Reshaping a nanobody against a Salmonella protein

Our starting design is a nanobody that finds no dependable modelled position on its target, a sequence from the large repetitive protein of Salmonella enterica. All structures and binding effects here are computed, and none is an experimental measurement.

Target: MPKNVVISEDGASISGTAEPGSAITIATPDGTPLGSGKADGEGHFTLPLVPAQTNGEQVTVTATDSANNVSPPTTAQAPRYHRPG

Starting nanobody: QVQLVESGGGLVQAGGSLRLSCAASGNLGSINVVGWYRQTPGSQRELVATIILYKSSSAGNTNYVDSVKGRFTISGDNAKNTVYLQMSSLKPEDTAVYYCNLKAINLRRESVYDYWGQGTQVTVSS

Residues are numbered sequentially along each chain, without an antibody numbering scheme. Every substitution is made in the best nanobody so far, called the template.

What does V112->L do, lengthening a CDR3 side chain that has no assignable target partner?

Prediction: The substitution is computed to be unfavorable. Neither design has a reliable placement, so contacts cannot tell us why.

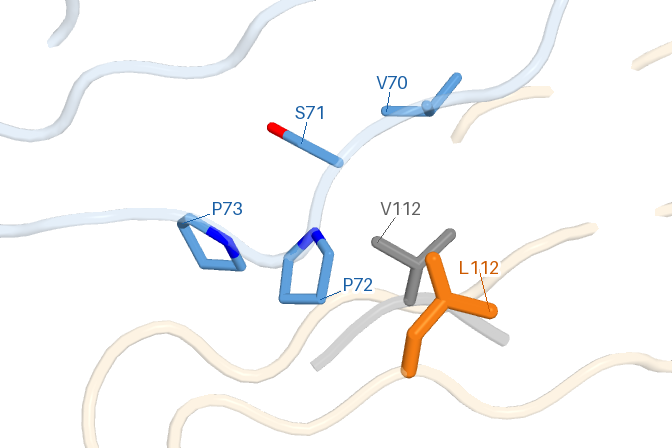
V112->L beside target V70 to P73, with the old side chain gray, the new one orange and target residues blue. Throughout, dashed lines are the polar contacts of just the one model drawn; only those that persist from model to model count as bonds in the text.

What about T50->L, which makes a small polar CDR2 residue, also without a known partner, larger and hydrophobic?

Prediction: The modelled interface improves, and this design becomes the template. The nanobody now has a defined position, with L50 against target N68. Leucine probably gives that asparagine a better surface to rest on.

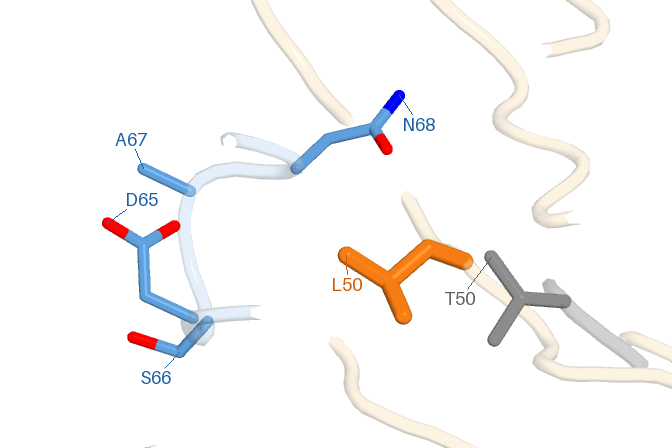
T50->L with target D65, S66, A67 and N68.

In CDR3, L107 lies against target P29, T60 and P73, while R108 also meets that P29. What follows from L107->T with R108->L?

Prediction: The pair is predicted to diminish binding sharply, leaving no clear placement. Threonine may be too short to span the target prolines, but either substitution could be responsible.

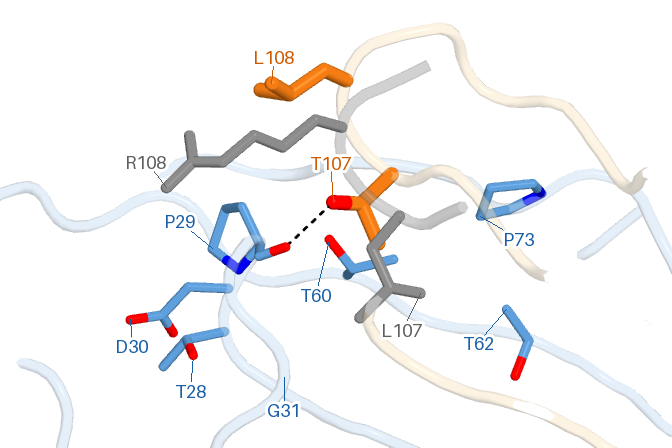
L107->T and R108->L near target P29, T60 and P73.

V33 in CDR1 touches target T64 and V70. How does trimming it with V33->A turn out?

Prediction: This is a poorer predicted binder, and its position becomes uncertain. Valine's methyl groups likely fill space that alanine leaves empty.

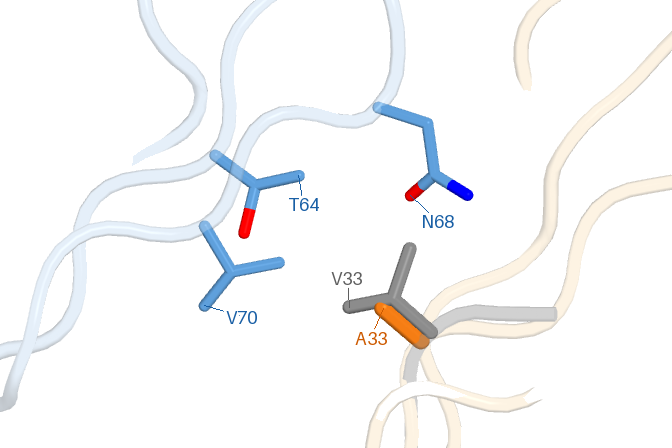
V33->A with target T64, N68 and V70.

Y54 in CDR2 rests on target T25 and P33 and hydrogen-bonds to the target backbone at I26 and G35. E110 in CDR3 contacts target P73 and hydrogen-bonds to target T75. What happens with Y54->F and E110->D?

Prediction: The modelled interface deteriorates severely and loses its defined arrangement. Removing a hydroxyl and shortening an acidic side chain could each disturb polar contacts, and this design cannot separate them.

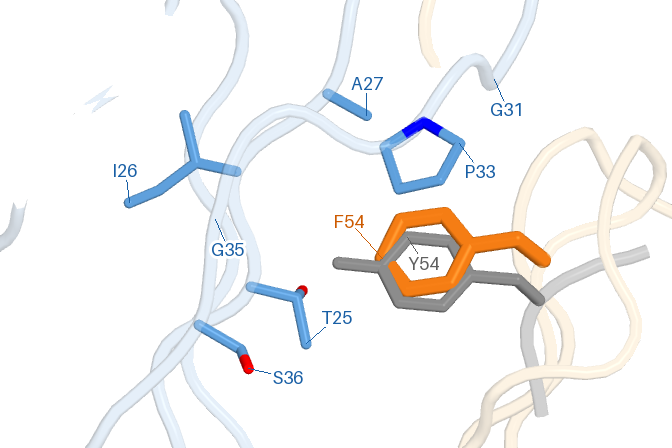
Y54->F near target T25, I26, P33 and G35.

Return to binder L50, against target N68. What does the broad ring of L50->W bring?

Prediction: It is computed to be strongly unfavorable, with no trustworthy placement. Since leucine outperforms both threonine and tryptophan, the space seems to suit a medium hydrophobic side chain.

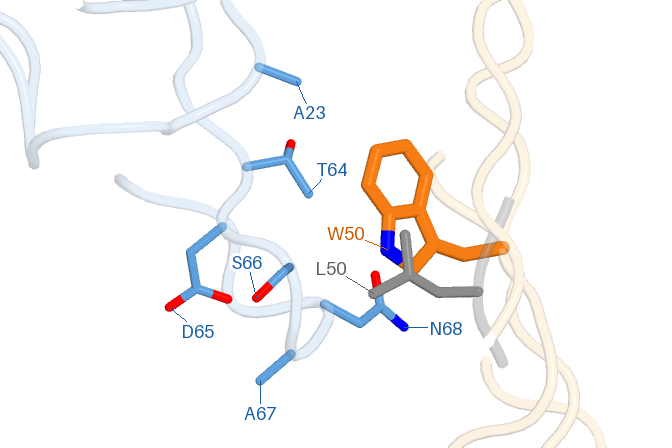
L50->W with target A23 and T64 to N68.

I31 in CDR1 only grazes target T25, and binder E110 meets target P73 and T75. What if I31->N adds polarity while E110->L removes it?

Prediction: Predicted binding is essentially unchanged, so the template stays. Binder N31 brushes target A27, and binder L110 lies on target P73 and T75 without the hydrogen bond. Binder N63 gains a hydrogen bond to the backbone of target S66, while binder I105 leaves target P73. These gains and losses may cancel.

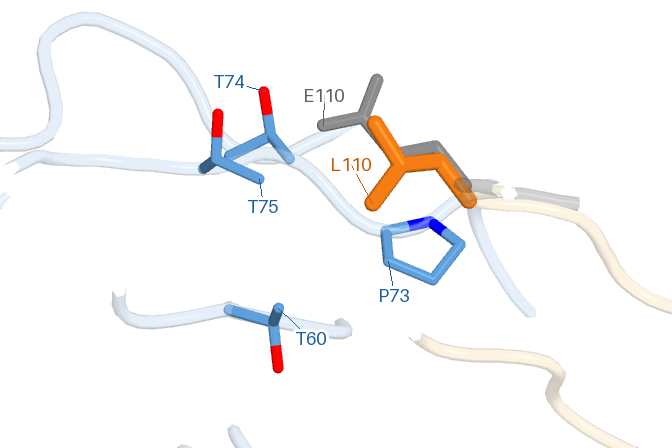
E110->L near target T60, P73, T74 and T75.

I52 in CDR2 sits against target T64. How does I52->Q fare alongside E110->M, which replaces the glutamate at target P73 and T75?

Prediction: The design is a much poorer predicted binder and cannot be placed reliably. Because the previous design tolerates losing that glutamate, suspicion falls on the polar glutamine, though it is not tested alone.

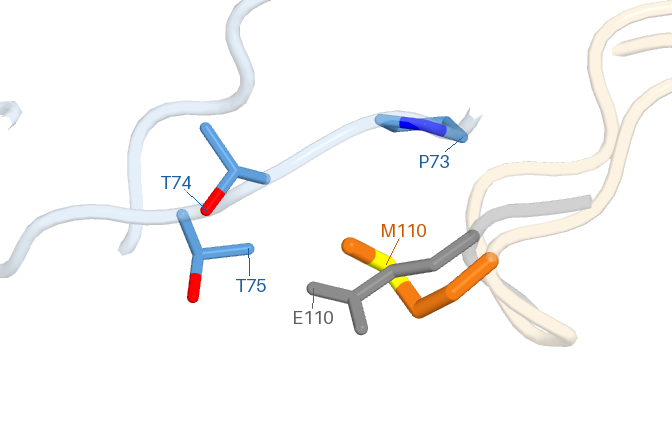
E110->M with target P73, T74 and T75.

S30 in CDR1 skims the target loop at P29, D30 and G31. What comes of enlarging it with S30->Y?

Prediction: The substitution is predicted to diminish binding greatly, and the nanobody's position is left unresolved. Tyrosine may be too long to fit beside this loop.

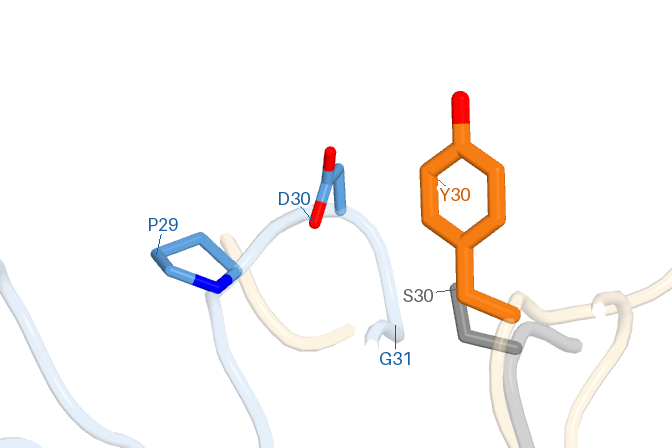
S30->Y beside target P29, D30 and G31.

K103 in CDR3 lies along target N68 and V70. Does K103->R, which keeps the positive charge, make a difference?

Prediction: The modelled interface deteriorates badly, with no dependable arrangement remaining. Shape appears to matter here, and arginine's wide tip may not fit where slender lysine does.

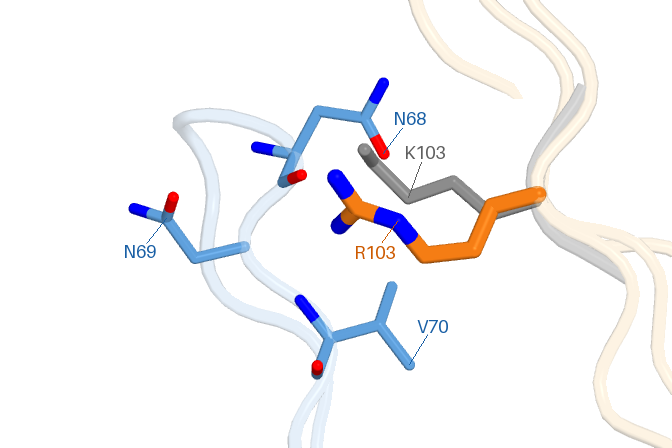
K103->R laid onto the earlier design's pose, with target N68, N69 and V70.

Suppose we combine V33->A and Y54->F. The valine touches target T64 and V70, and the tyrosine meets target T25, P33 and nearby backbone. What do you expect?

Prediction: The combination is computed to be highly unfavorable and has no settled placement. The setback exceeds that of V33->A alone, suggesting that phenylalanine adds a cost, perhaps by leaving a bulky ring unbonded beside polar backbone.

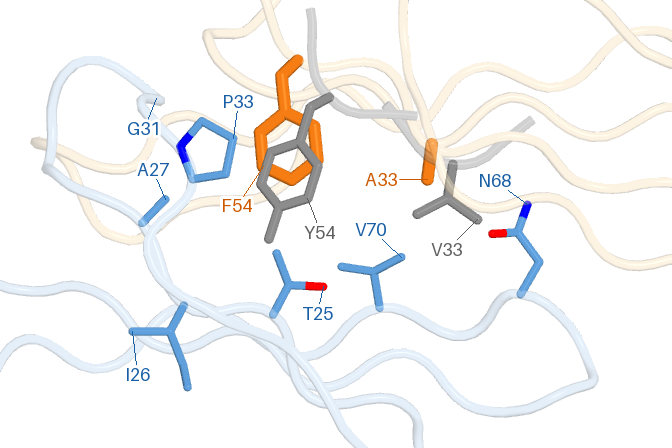
Y54->F and V33->A near target T25, P33, N68 and V70.

Binder I52 contacts target T64, and in this template binder V112 contacts target V70. Where do I52->L and V112->Y take us?

Prediction: We get a far poorer predicted binder whose orientation is uncertain. Altered branching at 52, added bulk at 112, or both could spoil the fit.

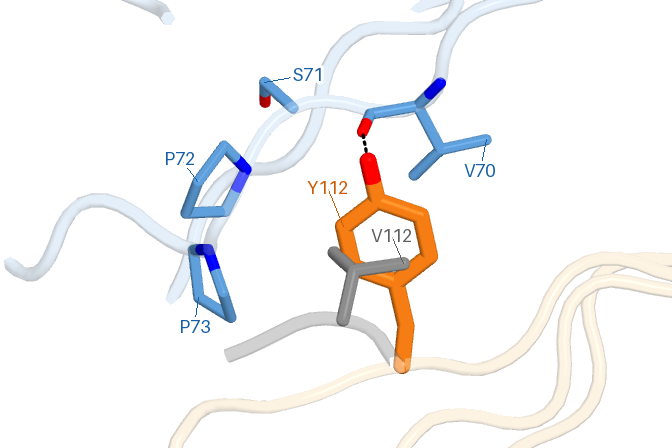
V112->Y with target V70, S71, P72 and P73.

What about S30->H with Y54->L? The serine lightly touches target P29 to G31, while the tyrosine covers target T25 and P33 and bonds to the target backbone.

Prediction: The pair is predicted to boost binding greatly, and both substitutions enter the template. Binder H30 presses against target D30, binder L54 keeps target T25 and P33, and binder I31 now rests firmly on target T25. The tyrosine's hydrogen bonds are therefore dispensable in this setting. Histidine may complement the acidic aspartate, and compact leucine may allow closer seating, but neither can take sole credit.

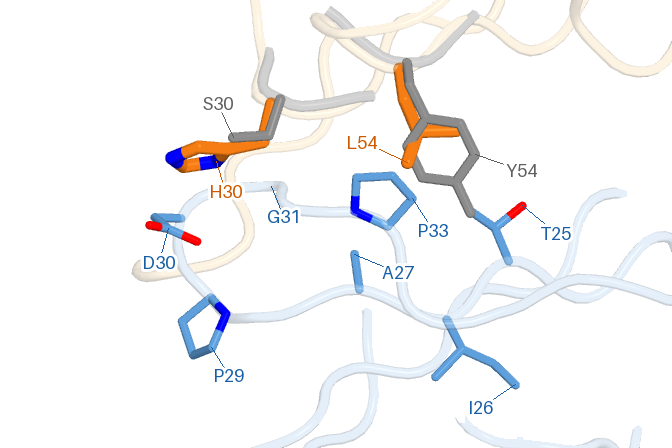
Y54->L and S30->H near target T25, P29, D30 and P33.

I105 in CDR3 touches target V70 and P73. What is the effect of removing one carbon with I105->V?

Prediction: The design is a better predicted binder and becomes the template. V105 keeps target P73 but gives up target V70. The contacts do not explain the gain, though relief of crowding is possible.

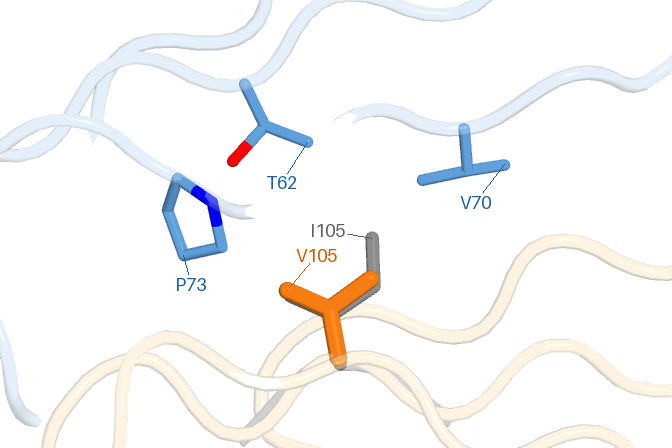
I105->V with target T62, V70 and P73.

Binder V33 still rests on target T64 and V70. How does the larger side chain of V33->Y behave?

Prediction: The modelled interface deteriorates markedly. Y33 keeps those partners and adds a hydrogen bond to target T62, but binder I31 and L54 lose target T25, and binder I52 loses target T64. The ring seems to prop its neighbors away from the surface.

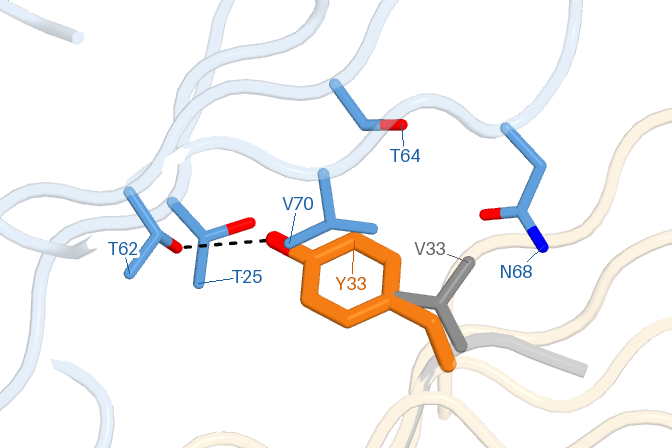
V33->Y near target T25, T62, T64 and V70.

What if E110->G removes the side chain that meets target P73 and hydrogen-bonds to target T75?

Prediction: The substitution is computed to be roughly neutral and is not carried forward. G110 makes only glancing contact with target P72 and P73, so the glutamate's interactions apparently offer little net benefit.

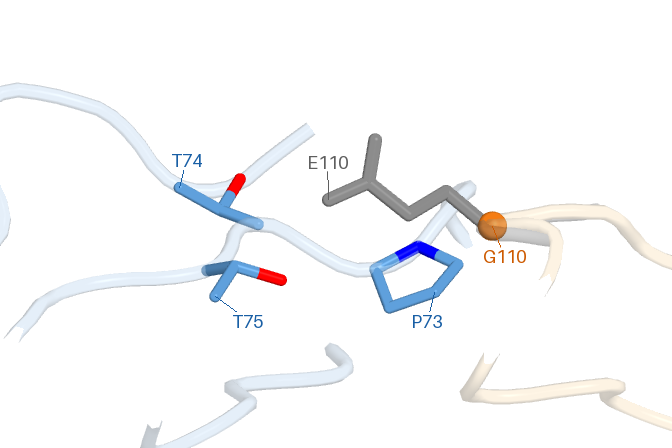
E110->G beside target P73, T74 and T75.

Binder I52 presents a branched side chain to target T64. How does flexible, unbranched methionine compare in I52->M?

Prediction: It is predicted to diminish binding substantially. M52 merely brushes target A23, T25 and T64, suggesting that isoleucine's shape supplies a fit that hydrophobicity alone cannot.

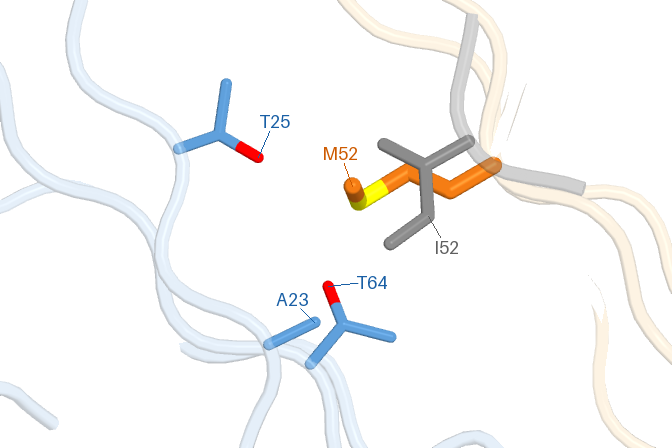
I52->M with target A23, T25 and T64.

The best design overall carries S30->H, T50->L, Y54->L and I105->V. It is a far better predicted binder than the start, with a confidently modelled interface.

Final nanobody: QVQLVESGGGLVQAGGSLRLSCAASGNLGHINVVGWYRQTPGSQRELVALIILLKSSSAGNTNYVDSVKGRFTISGDNAKNTVYLQMSSLKPEDTAVYYCNLKAVNLRRESVYDYWGQGTQVTVSS

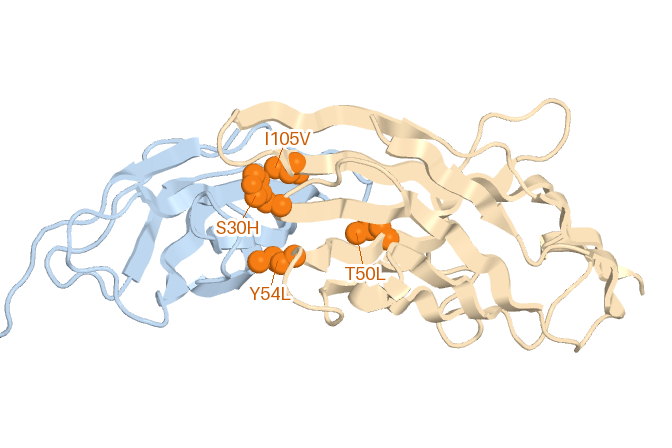
The final complex, with the target pale blue, the binder pale orange and side chains that differ from the start as orange spheres.

So what does this target want? The predictions favor compact, branched hydrophobic side chains over its threonines, valine and prolines. Binder V33 and I52 cover target T64, binder V33 and V112 meet target V70, and binder I31 and L54 share target T25. Binder V105 and L107 hold target P73, while binder L107 and R108 reach target P29.

Around target N68, the favored arrangement is packing from binder L47, L50 and K103, with hydrogen bonds from binder Y37 and N101, although only 50 and 103 are varied here. Histidine at binder 30, facing target D30, is favored in company with leucine at 54. Binder 110 appears forgiving.

The predictions discourage large aromatics at binder 33 and 50, tyrosine at 30, alanine at 33, arginine at 103 and methionine at 52. They also give no support to enlarging 112 or to replacing 107 and 108 together. Across this surface, they favor a close fit over an extra hydrogen bond.